# Mutating a minibinder against a YceI-like protein

The target is a lipid/polyisoprenoid-binding YceI-like domain-containing protein from Bacteroidota.

Target sequence: MKNSKLILLFVILTLSTSGYVKAQFKSETRTAKVSFRSQTPIEEFYSENNQVASILKVDGKKKVLAFNVIMRSFKFDKALMEEHFNEKYVHSEKYPTAKFVGEFAEDIDLTTPGKYKNISISGTMTLHGVSRTVTVPVDLEVGKNNEIKGHATFKIKPEEFNIEIPKLVSEKISREIVVTVDALYKPAR

Starting binder: MSEVDRIVIEYALEVERDLREEIAEVEREIAEGEDTPEKREELKDLKRALELFKKFRKSAEEDAANQ

Co-folded model of the target and the binder:
């Protein structure tokens, strides 16, 4: 009897504090990475970038996810490839950042540990000076330590962002870039 | 300015403040004798993170100004 009332009070307190969570999370150079793989028939490109800042803010029902990526910090194994990427494809001097700002479509509880698969995030992606509305599926894992591990894989078409790809191969081959985003979000102090 | 832009700007400022405090704490620890390669690397990473969030905030401010 006495223990049941104490348990109920504890559950009510935890529900009250989690019902209107104002939580702020960040991910940065040590915990955030964007990578991509190109599937051109001539050469497979792979590049990683850890000069990435990401914010995850929960303010009541509104959950905002944002990324800023320093374009010149994409690392390539070959210096000539890196030069072409920056100077001929994405024009990093003129467009130094890529970014995404979006909101969660689902009302998920980021304070409850668990795995949340295929969560839709819709927002604006800006790349090469071109902004487009996109929806990206994200997998989230909320840990017991209030850290959130995020993972997303999605495709982009360079031509939709006015990025020209050399036409040395058949035009029948699709030109899609597979982007992978990994981030570990830590709670704000 | 949109509500989303305002949220990004405000949160980035909070993160920048927190990073500056962490940098100051690590700098103090180094000055007090904890001058190790691991502490120096931590300091470098914190400073890099601060610069990333400053750029993030400035980009959001530019977007808000161009509405």
């Amino acid at each position: 009897m006495k223990n049941s009332k104490l348990i109920l009070l504890f559950v009510i307190l935890t529900l009250s504090t989690s019902g209107y969570v104002k939580a702020q999370f960040k991910s940065e150079t040590r915990t955030a990475k964007v990578s991509f793989r190109s599937q051109t028939p001539i050469e497979e490109f792979y590049s990683e970038n850890n000069q990435v800042a990401s914010i995850l803010k929960v303010d009541g029902k509104k959950k905002v996810l944002a990324f800023n990526v320093i374009m010149r910090s994409f690392k390539f194994d070959k210096a000539l490839m890196e030069e072409h990427f920056n100077e001929k494809y994405v024009h990093s001097e003129k467009y130094p950042t890529a970014k995404f700002v979006g909101e969660f479509a689902e009302d998920i509880d980021l304070t409850t540990p668990g795995k949340y698969k295929n969560i839709s995030i819709s927002g604006t992606m800006t790349l090469h000076g071109v902004s487009r509305t996109v929806t990206v599926p994200v997998d989230l894992e909320v840990g017991k330590n209030n850290e959130i591990k995020g993972h997303a894989t999605f495709k982009i078409k360079p031509e939709e962002f006015n990025i020209e790809i050399p036409k040395l191969v058949s035009e029948k081959i699709s030109r899609e870039i597979v982007v992978t985003v990994d981030a570990l979000y830590k709670p704000a102090r | 300015m949109s509500e989303v832009d305002r949220i990004v700007i405000e949160y980035a400022l909070e993160v920048e403040r927190d990073l500056r405090e962490e940098i100051a704490e690590v700098e103090r620890e180094i000055a007090e004798g904890e001058d190790t390669p691991e502490k120096r690397e931590e300091l470098k990473d914190l400073k890099r993170a601060l610069e990333l969030f400053k750029k993030f905030r400035k980009s959001a401010e530019e977007d808000a100004a161009n509405q």

All structures and binding changes here are computed predictions, not measurements.

## V4T and Y11Q

How do two mutations in the binder's first helix affect the starting design?

Prediction: The effect is positive, and this variant becomes the incumbent. V4 lies against target V101 and E103, whereas threonine touches target V64 and hydrogen-bonds to E103, plausibly suiting this partly polar site. Q11 keeps contact with target I55 and K57 but loses the tyrosine's backbone hydrogen bonds.

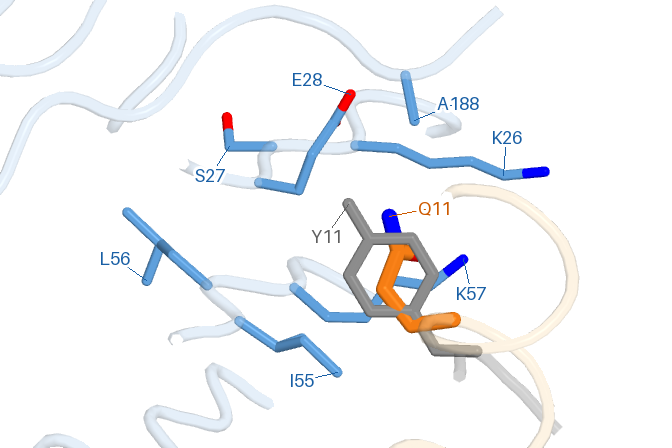
Y11Q near target K26, I55 and K57, with the old side chain gray, the new orange and target residues blue. Only one of the repeated predictions is pictured each time, with dashes for its possible hydrogen bonds; only those that persist from model to model count as bonds in the text.

## V8S and R17P

What do serine and proline do in helix 1?

Prediction: Their effect is strongly negative, so the incumbent stays. No reliable bound arrangement emerges. V8 only grazes the target and R17 has no lasting contact, so the cause may be structural: proline disrupts helices.

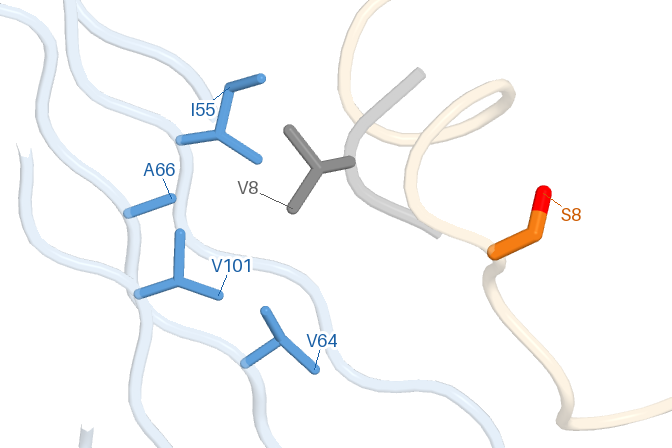
V8S, overlaid on the earlier pose, near target I55, V64, A66 and V101.

## Q11K and F53K

What if each helix gains a lysine?

Prediction: A large negative effect rules this out. The binder shifts, and K11 loses contact with target K57. F53's packing against target T29, A53, S54 and I55 gives way to a backbone hydrogen bond with S54. Charge probably suits this ring's site poorly.

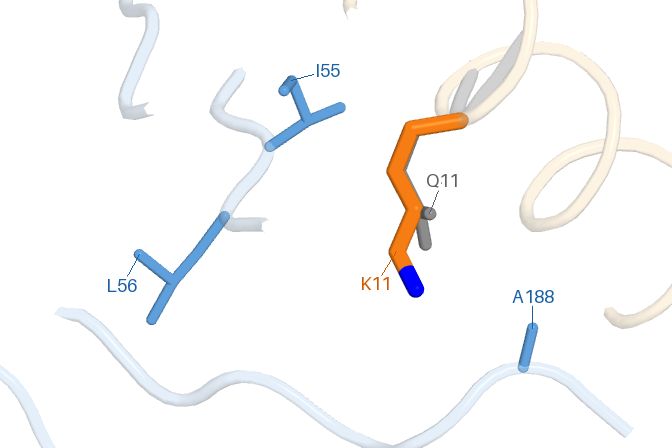
Q11K near target I55 and L56, with the old binder overlaid on the new pose.

## L46T and D63Q

Do these helix 2 mutations matter?

Prediction: The effect is neutral, and the incumbent stands. T46 gives up leucine's contact with target R30, and uncharged Q63 loses the salt bridge to target K99. Small gains elsewhere may compensate.

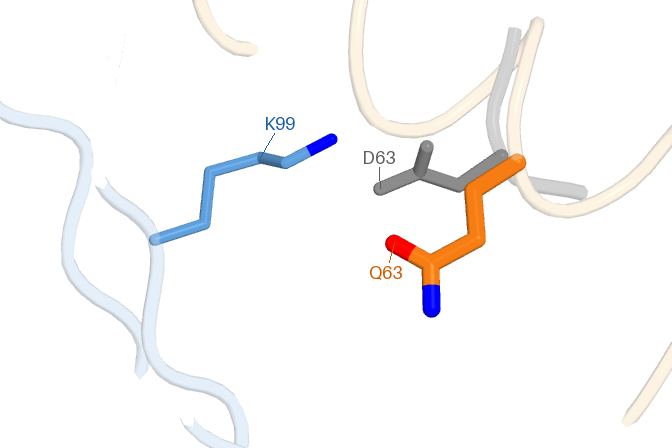
D63Q beside target K99.

## E22A and S59G

What follows from shortening one side chain in each helix?

Prediction: The effect is sharply negative, with no dependable pose, and neither mutation is kept. Alanine cannot form E22's salt bridge to target R30. Glycine lacks the hydroxyl with which S59 bonds to target K99, and may also loosen helix 2.

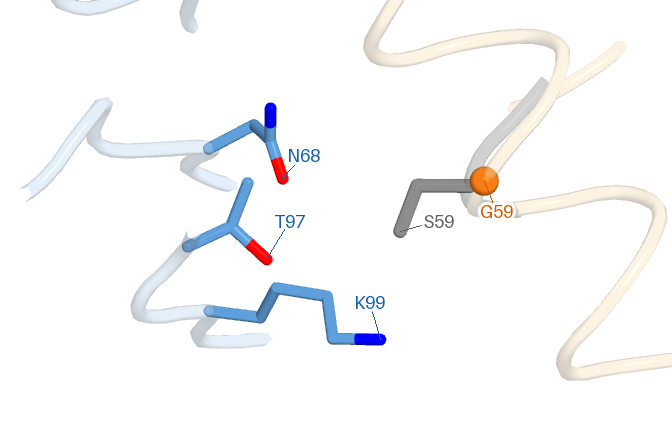
S59G, overlaid on the earlier pose, near target N68, T97 and K99.

## A12G and E22A

How does E22A fare alongside a glycine in helix 1?

Prediction: This pair has a heavily negative effect and is dropped. The pose is again uncertain. A12 only brushes target I55, so the lost bridge to target R30 is a suspect, but both E22A variants also introduce a potentially destabilizing glycine.

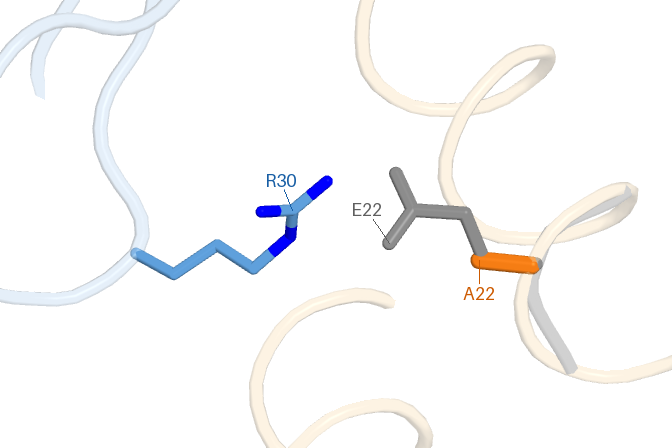
E22A, overlaid on the earlier pose, beside target R30.

## E21D and L52I

What comes of two conservative mutations?

Prediction: The incumbent survives, as the effect is negative. Binder position 21 makes no stable contact either way. I52 adds target T29, A53 and I70 to leucine's contact with Q51, but binder F56 loses target S54 and F67. The branched isoleucine may disturb neighboring packing.

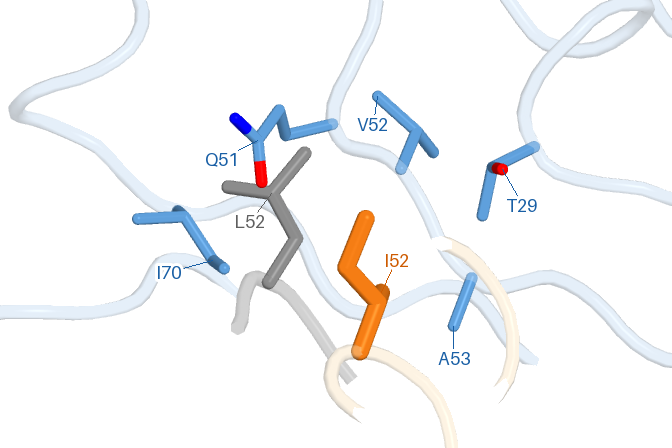
L52I among target T29, Q51, A53 and I70.

## A49M and F53Y

How are larger side chains in helix 2 received?

Prediction: A positive effect makes this the incumbent. M49, like alanine, rests against target R30. Y53 keeps an aromatic ring against target A53, reaches E28, and hydrogen-bonds to the backbone of T29 and S54. Those bonds may explain the gain, though neither mutation is tested alone.

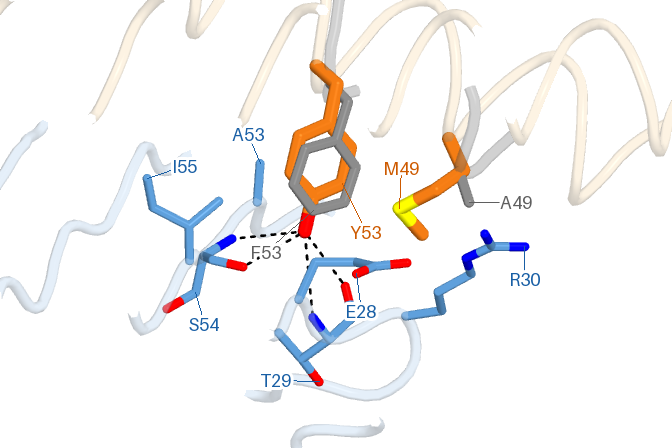
F53Y and A49M near target E28, T29, R30, A53 and S54.

## E14R and R48E

What happens when two binder charges are reversed?

Prediction: The effect is negligible, and the pair is not adopted. R14 trades a salt bridge with target K26 for a hydrogen bond to Q24. E48 hardly reaches target Q51, which arginine lies against. Neither original contact appears essential.

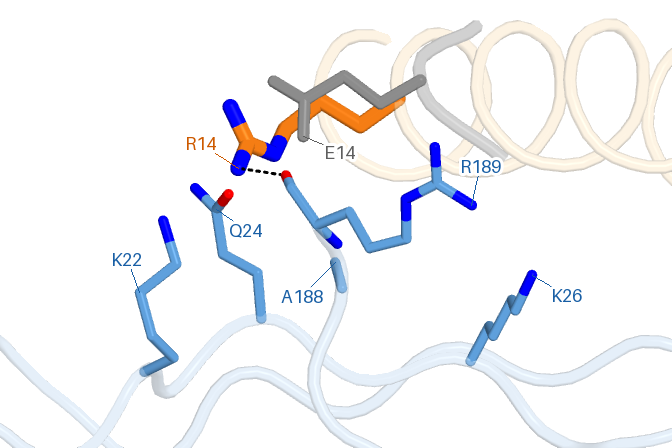
E14R near target Q24, K26 and R189.

## Q11Y and S59E

What does restoring tyrosine do when helix 2 also gains a glutamate?

Prediction: The effect is positive, and both mutations are carried forward. Y11 extends glutamine's packing to target S27 and E28 and adds hydrogen bonds to E28 and R189. E59 packs and hydrogen-bonds with target T97, replacing serine's bond to K99. Greater reach at either site could be responsible.

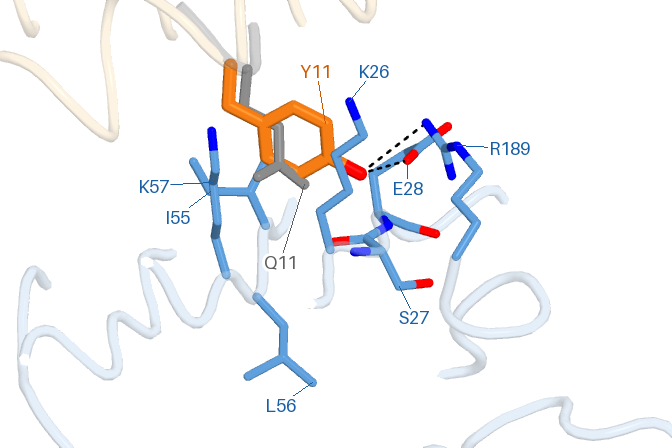
Q11Y near target K26, S27, E28, I55 and R189.

## D18S and L52F

How does a smaller residue in helix 1 combine with a larger one in helix 2?

Prediction: Very negative in effect, this variant is discarded. S18 loses aspartate's salt bridge to target R189. F52 keeps target I70 but exchanges Q51 for A53, while binder Y11 loses some contacts. Lost charge pairing, excess bulk or both may be at fault.

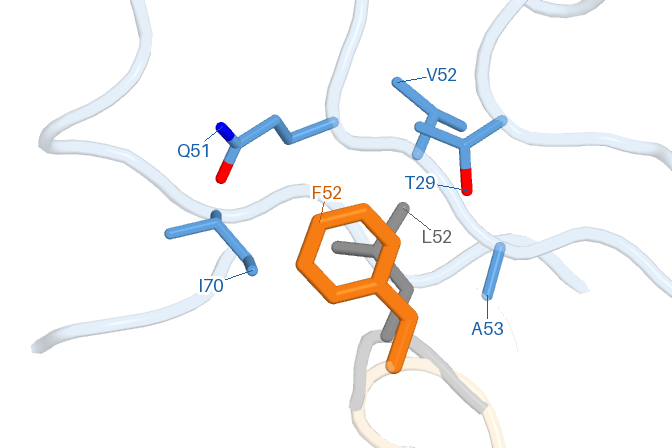
L52F among target Q51, A53 and I70.

## Y11Q and K55R

What if glutamine returns, this time with an arginine in helix 2?

Prediction: The effect is negative, leaving the incumbent in place. Q11 touches target K26 and I55 but makes none of tyrosine's hydrogen bonds. Binder residue 55 moves from target T97 to I70, a nonpolar partner that may suit arginine poorly. Y11Q belongs to an earlier gain, so context seems to matter.

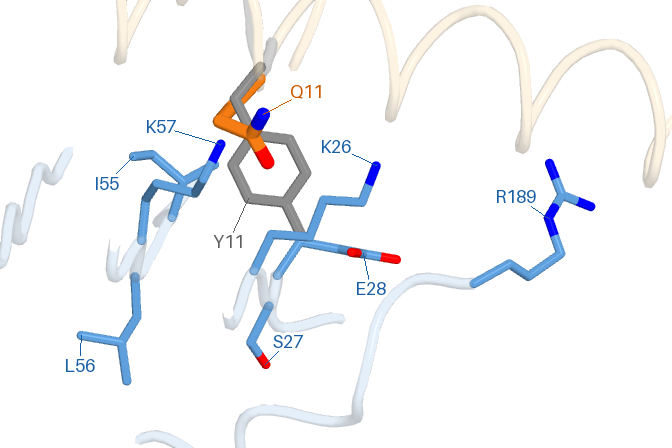
Y11Q near target K26, E28, I55 and R189.

## A12V and K55I

What is the result of making both helices more hydrophobic?

Prediction: This variant takes over as incumbent with a positive effect. V12 reaches target I55, with which alanine has no lasting contact. Binder I55 sits against target I70 instead of lysine's partner T97, and binder E59 gains a salt bridge to target K99. Matching nonpolar surfaces probably helps.

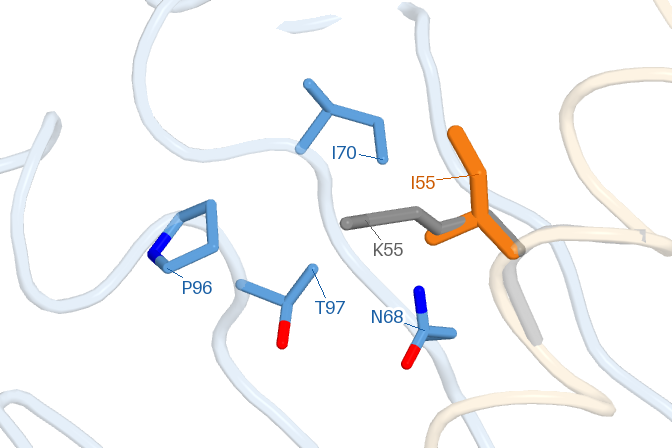
K55I near target I70, P96 and T97.

## E14P and E22V

Can proline and valine stand in for two helix 1 glutamates?

Prediction: The effect is severely negative, and the glutamates stay. Their salt bridges to target K26 and K186 vanish, and the binder moves. Since E14R gives up the K26 bridge without evident cost, helix distortion by proline or the loss of E22 is the likelier cause.

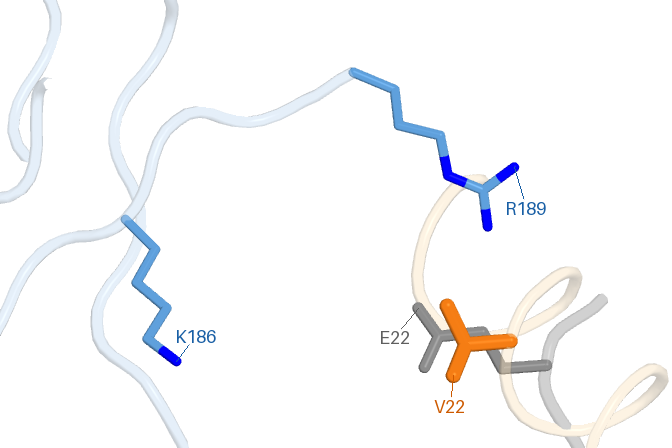
E22V near target K186 and R189.

## T4V and I55K

What happens when these two binder positions revert to their starting residues?

Prediction: The reversal has a large negative effect and is rejected. V4 loses threonine's contact with target V64 and hydrogen bond to E103, merely skimming V101. K55 still touches target I70, but brings charge to it. The binder shifts and loses its bonds to target R189, suggesting that one or both positions help seat it.

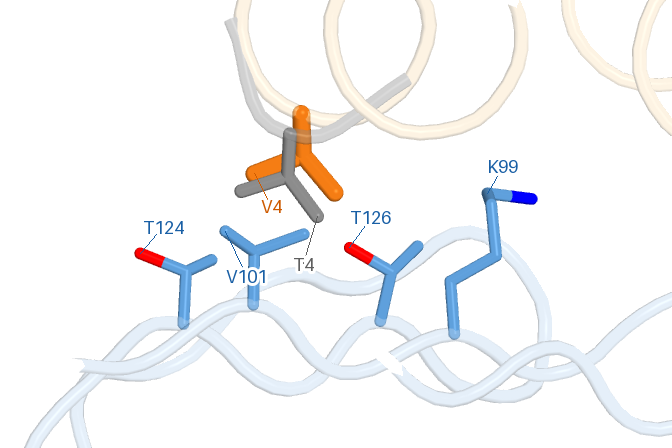
T4V near target K99 and V101, with the old binder overlaid on the new pose.

## Y11V and E59D

How do shorter side chains fare at these two binder sites?

Prediction: The effect is essentially nil, so the incumbent remains. V11 lacks tyrosine's hydrogen bonds but lies against target I55 and K57. D59 loses the salt bridge to target K99, yet keeps its bond to T97 and adds one to N68. These contacts may offset the losses.

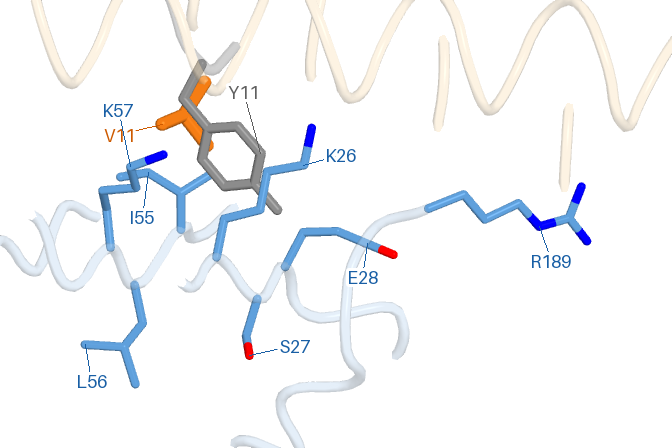
Y11V near target K26, E28, I55 and K57.

## The final design

The best design overall is the A12V and K55I variant, which also carries V4T, A49M, F53Y and S59E. Its modelled interface is confident, and its predicted effect relative to the start is strongly positive.

Final binder: MSETDRIVIEYVLEVERDLREEIAEVEREIAEGEDTPEKREELKDLKRMLELYKIFRKEAEEDAANQ

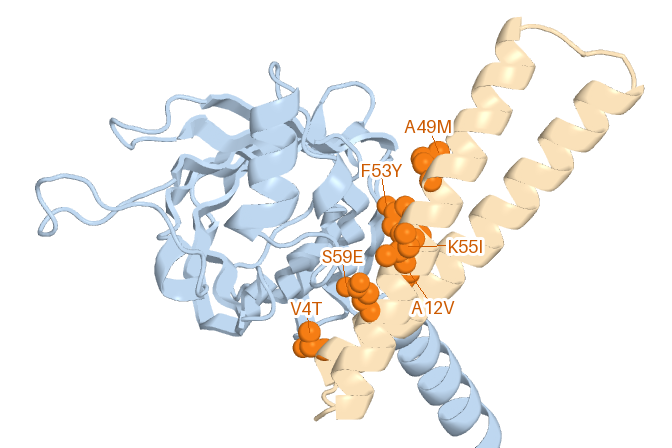
The final complex, with the target pale blue, the binder pale orange and side chains that differ from the start as orange spheres.

## What this target wants

The predictions favor nonpolar packing on the target's strands, bordered by polar contacts, although paired mutations leave individual contributions uncertain.

In helix 2, binder F56 covers target A53–I55 and A66–N68, while Y53 combines an aromatic ring with backbone hydrogen bonds. Leucine is preferred at binder position 52 and isoleucine at 55, both against target I70. An acidic residue at 59 suits target T97 and K99.

In helix 1, the predictions favor T4 for its hydroxyl near target E103, with I7 against target V64 and V12 against target I55. Binder position 11 accepts tyrosine or, alongside E59D, valine. Acidic D18 and E22 pair with target R189 and K186.

The modelled results argue against proline or glycine within the helices, positive charge at binder positions 53 and 55, isoleucine or phenylalanine at 52, and removing the acids at 18 and 22.